# Designing a minibinder against a Mycobacteriales helix-turn-helix protein

The target, a helix-turn-helix protein from Mycobacteriales: MSQQYGHAHAARPIAPPQRAARRAPINSEELNELPTIKGRDEAVAFVKDRLGVPMTPTRMRAAIERRELPVFKISGANYLTEKDLYLWILSLATPSKGGAA

The starting binder: SKRRYSERELTMFVIIREEYRMRKPGFGPPGGDAEELLRALREEGISREELLRFLRKLERNVKDPEIKRDVRWLIRRVQ

Folding the sequences together gives this model.
């Protein structure tokens, strides 16, 4: 990407490149370590919106049920942290992940 | 991976959130009952002093100014 655009002195024909950008680097120090994510749907939203990774409710439910990542169950509800979700996603990207839970 | 908060501290956070009726991500204005919160924590074996230690740790480490404000407010209520 060699073009920068900040202002148009002639209406730039900018189709911003739609290259397959790699996921933006995540600063893990900014990820919440508190159990602020309540339940499957909030976890799916975090993974999709903040981490930029496709995620289905079915896959997320399975991960929670199988304890593929730390889950805090209080009063019948499952809570997760942003950092644990991030680390879990990284573990899925590892080519040699065996599958023992 | 090294955690900033222990499992016990994460349990405290969830109890505070649910018993004090605080909004995610912060605790919200004090609409809850501090005595009810302390009682709920005591049933889990968590003392008032343990709660205060955790709240001060949150105050130091949380970046969100709304959560910091709510934590400071709660400290005043329970100390």
């Amino acid at each position: 990407m060699s073009q920068q655009y900040g202002h148009a002195h002639a209406a730039r024909p900018i189709a911003p490149p739609q290259r397959a950008a790699r996921r933006a680097p995540i600063n893990s120090e900014e990820l919440n370590e508190l159990p602020t994510i309540k339940g499957r749907d909030e976890a799916v939203a975090f993974v999709k919106d903040r981490l930029g990774v496709p995620m289905t409710p079915t896959r997320m439910r399975a991960a929670i049920e199988r304890r593929e990542l730390p889950v805090f169950k209080i009063s019948g509800a499952n809570y997760l942290t942003e950092k644990d979700l991030y680390l879990w996603i990284l573990s899925l990207a590892t080519p040699s992940k065996g599958g023992a839970a | 991976s090294k955690r900033r908060y222990s499992e016990r501290e994460l349990t405290m956070f969830v109890i505070i959130r649910e018993e004090y009726r605080m909004r995610k991500p912060g605790f919200g204005p004090p609409g809850g009952d501090a005595e009810e919160l302390l009682r709920a924590l005591r049933e889990e074996g968590i003392s008032r002093e343990e709660l205060l230690r955790f709240l001060r740790k949150l105050e130091r480490n949380v970046k969100d100014p709304e959560i910091k404000r709510d934590v400071r407010w709660l400290i005043r209520r329970v100390q």

Nothing here is measured in a lab: all structures and outcomes are computed predictions.

## The binder's N-terminal loop and first helix

Problem: What happens when the binder's Arg3 changes to Glu and Leu58 to Phe?

Solution: The pair is a predicted loss. Loop residue Arg3 forms a salt bridge with the target's Asp84, and Leu58, in helix 3, rests against the target's Leu34. Glu could repel Asp84, but the candidate has no reliable pose, and either mutation could be responsible.

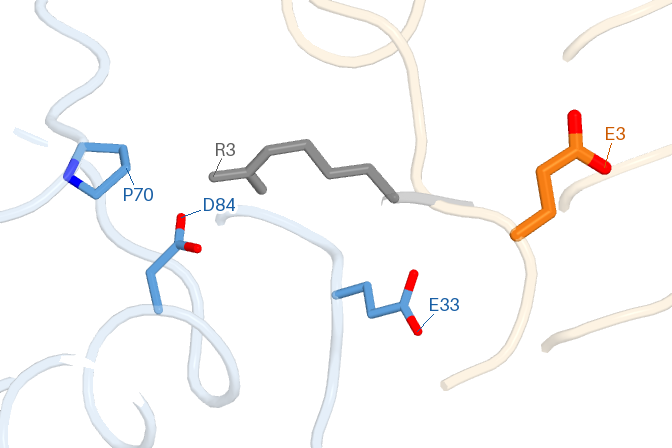
Arg3 to Glu, overlaid on the earlier pose near Glu33, Pro70 and Asp84, with the old side chain gray, the new one orange and target residues blue. These views use one predicted model apiece and draw its polar contacts as dashes; a bond that most other predictions lack is treated as absent in the text.

Problem: How does Glu18 to Trp, in helix 1, fare?

Solution: It is expected to hurt. Glu18 pairs with the target's Lys38 and hydrogen-bonds to its Tyr79. Bulky, uncharged Trp cannot form that salt bridge, which may be why no clear binding mode emerges.

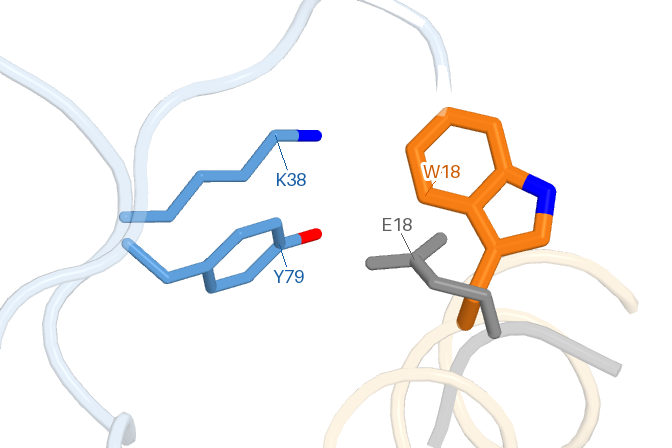
Glu18 to Trp, with the target's Lys38 and Tyr79.

Problem: What does Phe13 to Ile do in the same helix?

Solution: The calculation disfavors it. Phe13 lies against the target's loop at Leu34, Pro35 and Thr36. With Ile, the binder's placement is uncertain, suggesting that a smaller, branched hydrophobe cannot replace the flat ring.

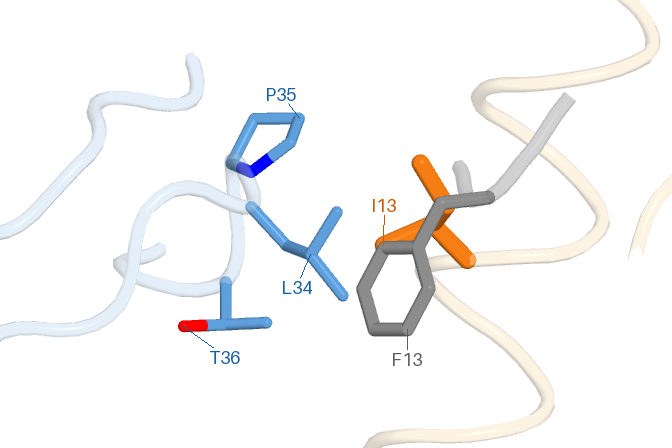
Phe13 to Ile, with the target's Leu34, Pro35 and Thr36.

Problem: What about Phe13 to Lys with Lys63 to Pro?

Solution: This candidate is predicted to bind much more weakly. Lys puts a charge on the largely nonpolar loop patch, while Pro constrains a binder loop where Lys63 only grazes the target's Glu29. No dependable pose separates their effects.

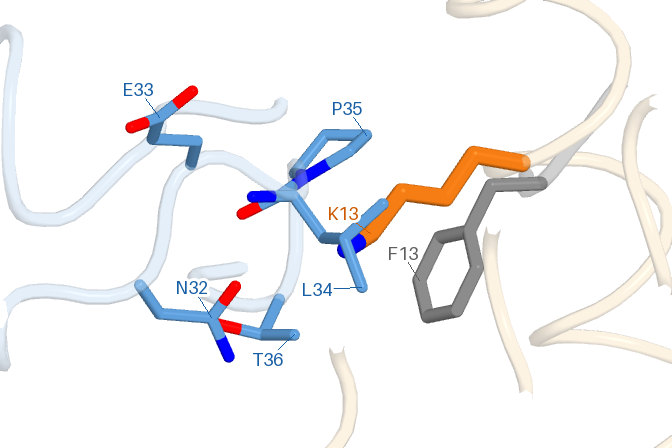
Phe13 to Lys, overlaid on the earlier pose beside the target's Asn32 through Thr36.

Problem: How do Arg3 to His and Phe13 to Met work together?

Solution: They are predicted to destabilize the complex. Mostly neutral His is a poor salt-bridge partner for the target's Asp84, and Met lacks a ring. Both are plausible costs, though the pose is unresolved.

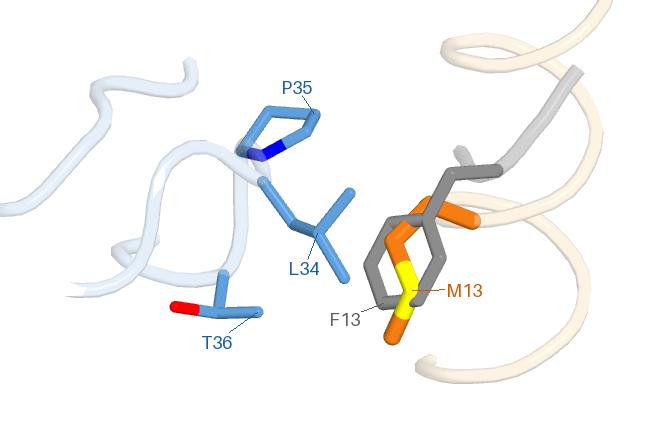
Phe13 to Met, with the target's Leu34, Pro35 and Thr36.

Problem: What follows from Phe13 to Leu plus Lys24 to Tyr?

Solution: The result is a large predicted loss. The pair removes the ring at position 13 and the charge that pairs loop residue Lys24 with the target's Glu42. The new contacts cannot be read reliably, so blame cannot be divided.

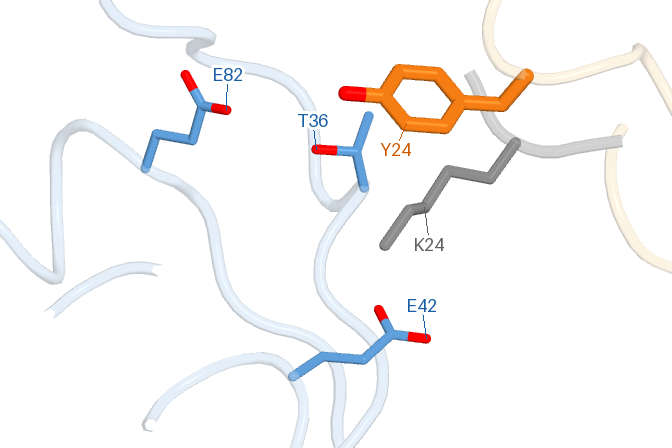
Lys24 to Tyr, overlaid on the earlier pose near the target's Thr36, Glu42 and Glu82.

## Helix 1 and the target's loop and strands

Problem: What is the effect of Phe13 to Tyr with Glu44 to Lys?

Solution: It is a predicted gain, and this candidate becomes the best design so far. Tyr13 keeps the ring against the target's Leu34, Pro35 and Thr36. Position 44, in helix 2, has no lasting target contact before or after. These unchanged contacts explain neither the gain nor which mutation supplies it.

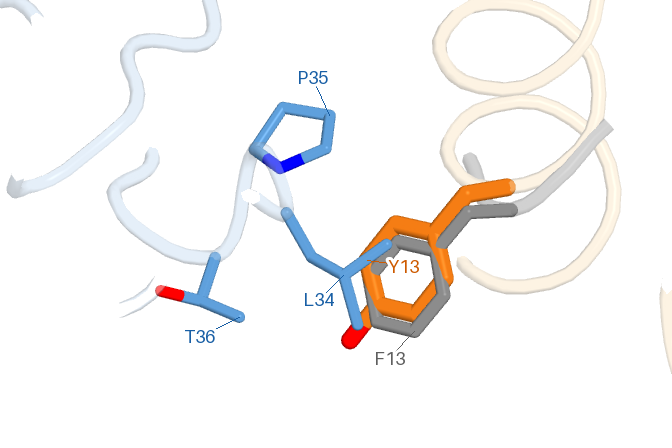
Phe13 to Tyr, with the target's Leu34, Pro35 and Thr36.

Problem: How does the binder take Ile15 to Phe and Glu18 to Tyr?

Solution: The pair is expected to hurt. In helix 1, Phe15 presses on the target's Ile74, which Ile15 only brushes. Tyr18 touches the target's Tyr79 and bonds to its Thr36 backbone, but gives up Glu18's bonds to Lys38 and Tyr79. The binder's Arg17 also loses its own bond to Thr36. The added contacts apparently fail to compensate.

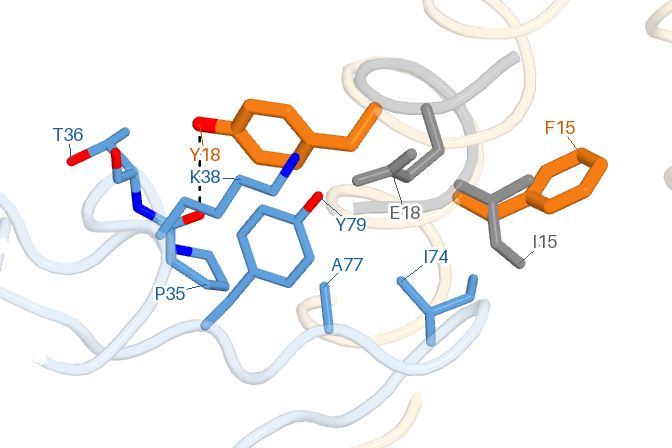
Glu18 to Tyr and Ile15 to Phe, near the target's Thr36, Lys38, Ile74 and Tyr79.

Problem: What does Leu10 to Val change in helix 1?

Solution: The binder is predicted to bind more weakly. Leu10 touches the target's Leu34, Pro35 and Phe72, and Val reaches only the latter two. The salt bridge from Glu18 to the target's Lys38 also disappears. A smaller side chain may underfill this site and unsettle the helix.

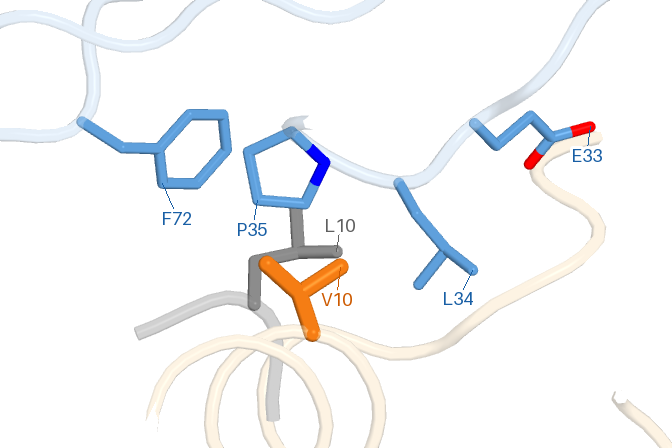
Leu10 to Val, with the target's Glu33, Leu34, Pro35 and Phe72.

## The binder's loops and neighboring helices

Problem: What comes of Met22 to Ser with Val71 to Ala?

Solution: The calculation favors them, and both join the best design so far. Neither position, in a loop and helix 4 respectively, contacts the target consistently before or after. The binder's Pro25 now meets the target's Thr36, while Arg4 and Lys24 lose salt bridges to the target's Glu33 and Glu42. The benefit may be indirect, and neither mutation can be singled out.

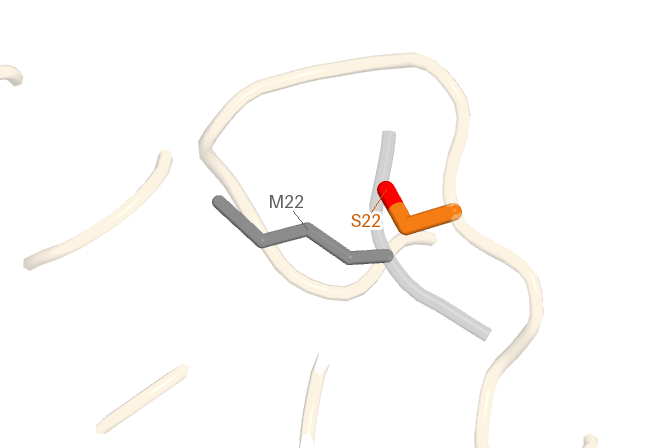
Met22 to Ser, with no target residue close enough to draw.

Problem: How do Val14 to Ile and Glu18 to Arg fare in helix 1?

Solution: They are predicted to destabilize the complex greatly. Ile14 keeps Val's contacts with the target's Pro35, Ile74 and Tyr79. Arg18 trades Glu's partners, Lys38, Ile74 and Tyr79, for a hydrogen bond to the target's Ser75. Reversing the charge near Lys38 is the likelier cause, although Ile14 is not tested alone.

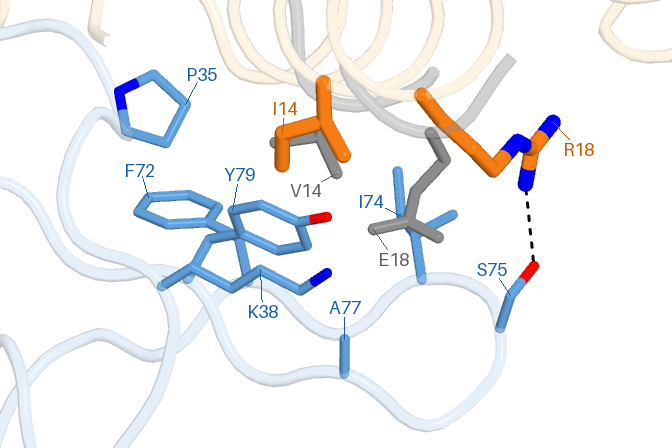
Val14 to Ile and Glu18 to Arg, near the target's Pro35, Lys38, Ile74, Ser75 and Tyr79.

Problem: What about Arg4 to Tyr together with Leu10 to Trp?

Solution: This is a predicted loss. Loop residue Arg4 makes a backbone hydrogen bond with the target's Glu33, which Tyr4 hardly reaches. Trp10 leaves the target's Leu34, keeps Pro35 and Phe72, adds Thr81 and bonds to the Glu33 backbone. Trp may be too bulky, or losing Arg4 may outweigh the new contacts.

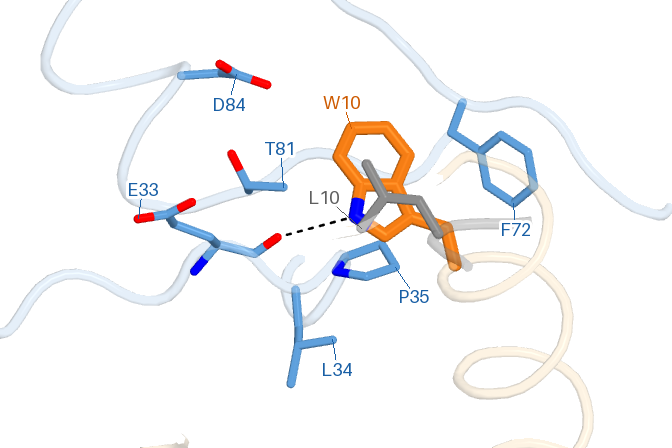
Leu10 to Trp, with the target's Glu33, Leu34, Pro35, Phe72 and Thr81.

Problem: What do Arg23 to Lys and Pro25 to Gln do in the loop after helix 1?

Solution: They are expected to hurt substantially. Arg23 skims the target's Glu42 and Pro25 sits against its Thr36, but neither replacement holds a contact. Proline's rigidity may also shape this loop, though the pair leaves that unproven.

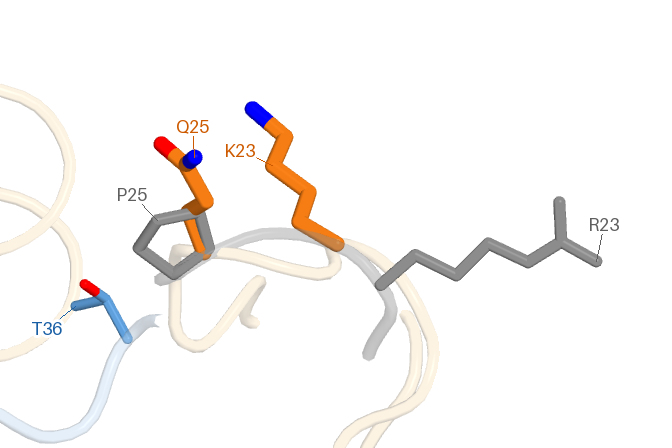
Pro25 to Gln and Arg23 to Lys, with the target's Thr36.

## The surface around the target's Leu34 and Pro35

Problem: How does Arg17 to Asn, in helix 1, affect the complex?

Solution: It brings a large predicted loss. Arg17 hydrogen-bonds to the target's Thr36 backbone and lies along its Tyr79, whereas the shorter Asn touches Ile74 instead. The binder shifts, pulling Leu10 off the target's Leu34 and Pro35, and Tyr13 off Thr36. Arginine's reach therefore seems to hold the helix in position.

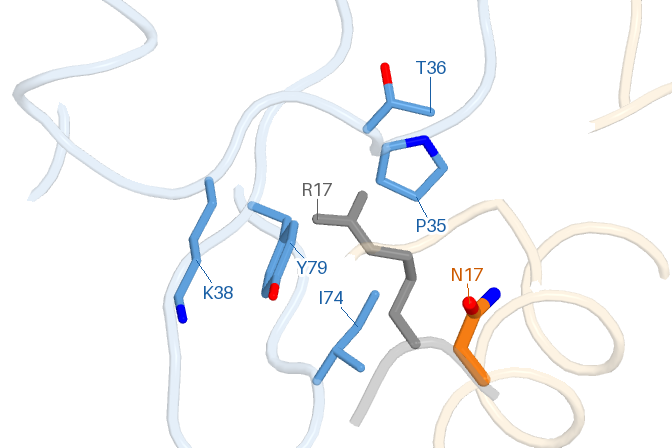
Arg17 to Asn, with the target's Pro35, Thr36, Lys38, Ile74 and Tyr79.

Problem: What results from Leu10 to Ile with Glu18 to Lys?

Solution: The candidate is disfavored by the calculation. Like Val, Ile10 touches the target's Pro35 and Phe72 but not Leu34. Lys18 retains only the target's Ile74, losing Lys38 and Tyr79, and Arg17's backbone bond also goes. Branching at position 10 and positive charge at 18 could each contribute.

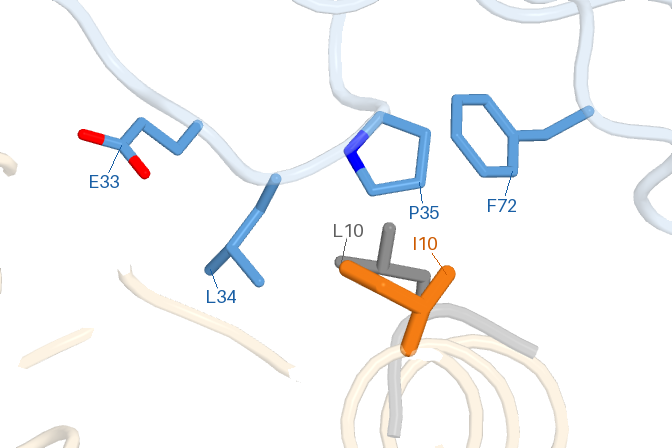
Leu10 to Ile, with the target's Glu33, Leu34, Pro35 and Phe72.

Problem: How do Arg3 to Leu and Phe54 to Arg turn out?

Solution: The binder is predicted to bind far more weakly. Leu cannot form Arg3's salt bridge with the target's Asp84. Phe54, in helix 3, only lightly touches the target's Leu34, but a charge there might disturb the binder's fold. Without a trustworthy pose, both explanations are tentative.

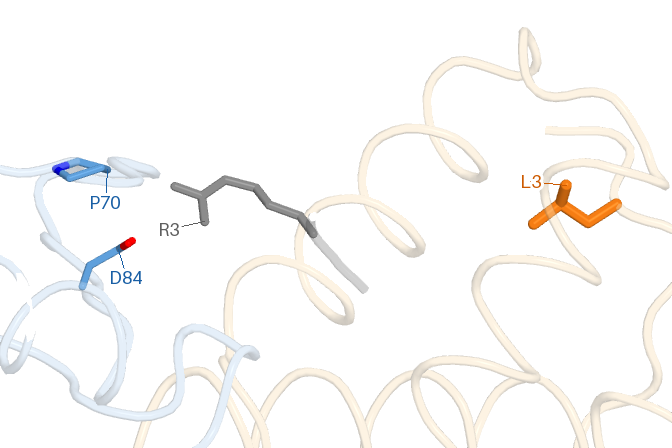
Arg3 to Leu, overlaid on the earlier pose near the target's Pro70 and Asp84.

Problem: What does Leu10 to Phe do?

Solution: It is predicted to stabilize the complex and is kept. Phe10 gives up the target's Leu34, retains Pro35 and Phe72, and reaches Thr81. The binder's Arg3 and Glu7 now also touch Phe72, and Arg4 swaps its backbone bond with the target's Glu33 for a salt bridge. Since Val, Ile and Phe all lose Leu34, filling the space toward Phe72 and Thr81 seems to matter more. Trp reaches there too, but is tested only with another mutation.

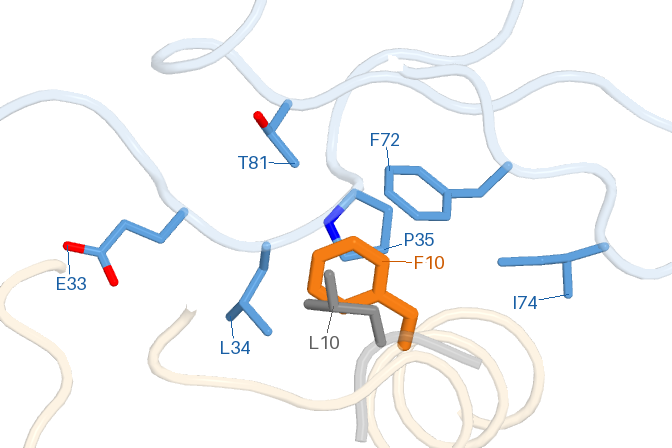
Leu10 to Phe, with the target's Leu34, Pro35, Phe72, Ile74 and Thr81.

## The whole interface

The best design overall carries Leu10 to Phe, Phe13 to Tyr, Met22 to Ser, Glu44 to Lys and Val71 to Ala. It is a large predicted gain over the start, with a confidently modelled interface.

Its sequence: SKRRYSEREFTMYVIIREEYRSRKPGFGPPGGDAEELLRALREKGISREELLRFLRKLERNVKDPEIKRDARWLIRRVQ

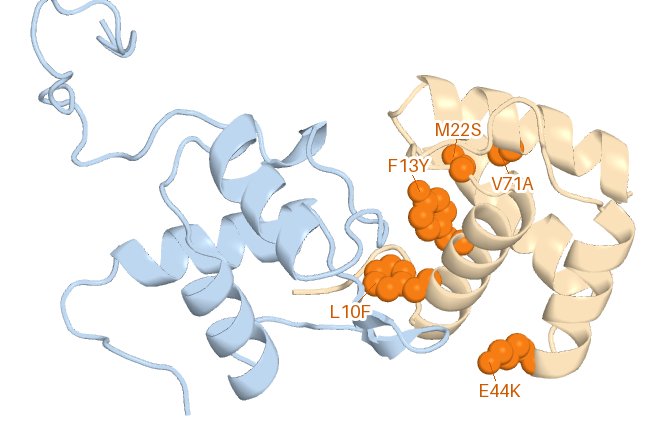
The final complex, with the target pale blue, the binder pale orange and the changed side chains as orange spheres.

The predictions favor a binder whose first helix covers the target's Leu34 to Thr36 loop and the strand residues Phe72, Ile74 and Tyr79. On the binder, they favor Phe at 10 and an aromatic ring at 13, with Val14 supplying nonpolar contact alongside. Tyr5, Leu58 and Ile67 surround the target's Leu34.

Among polar binder residues, the clearest preferences are a long Arg at 17, reaching the target's Thr36 backbone, and Glu at 18, bonding to its Tyr79, although the salt bridge to Lys38 does not persist in the final model. Paired mutations more tentatively support Arg3 and Arg4 opposite the target's Asp84 and Glu33, and Pro25 against its Thr36.

The predictions argue against Val at 10, nonaromatic residues at 13, shortening Arg17 to Asn, and aromatic or positive residues at 18.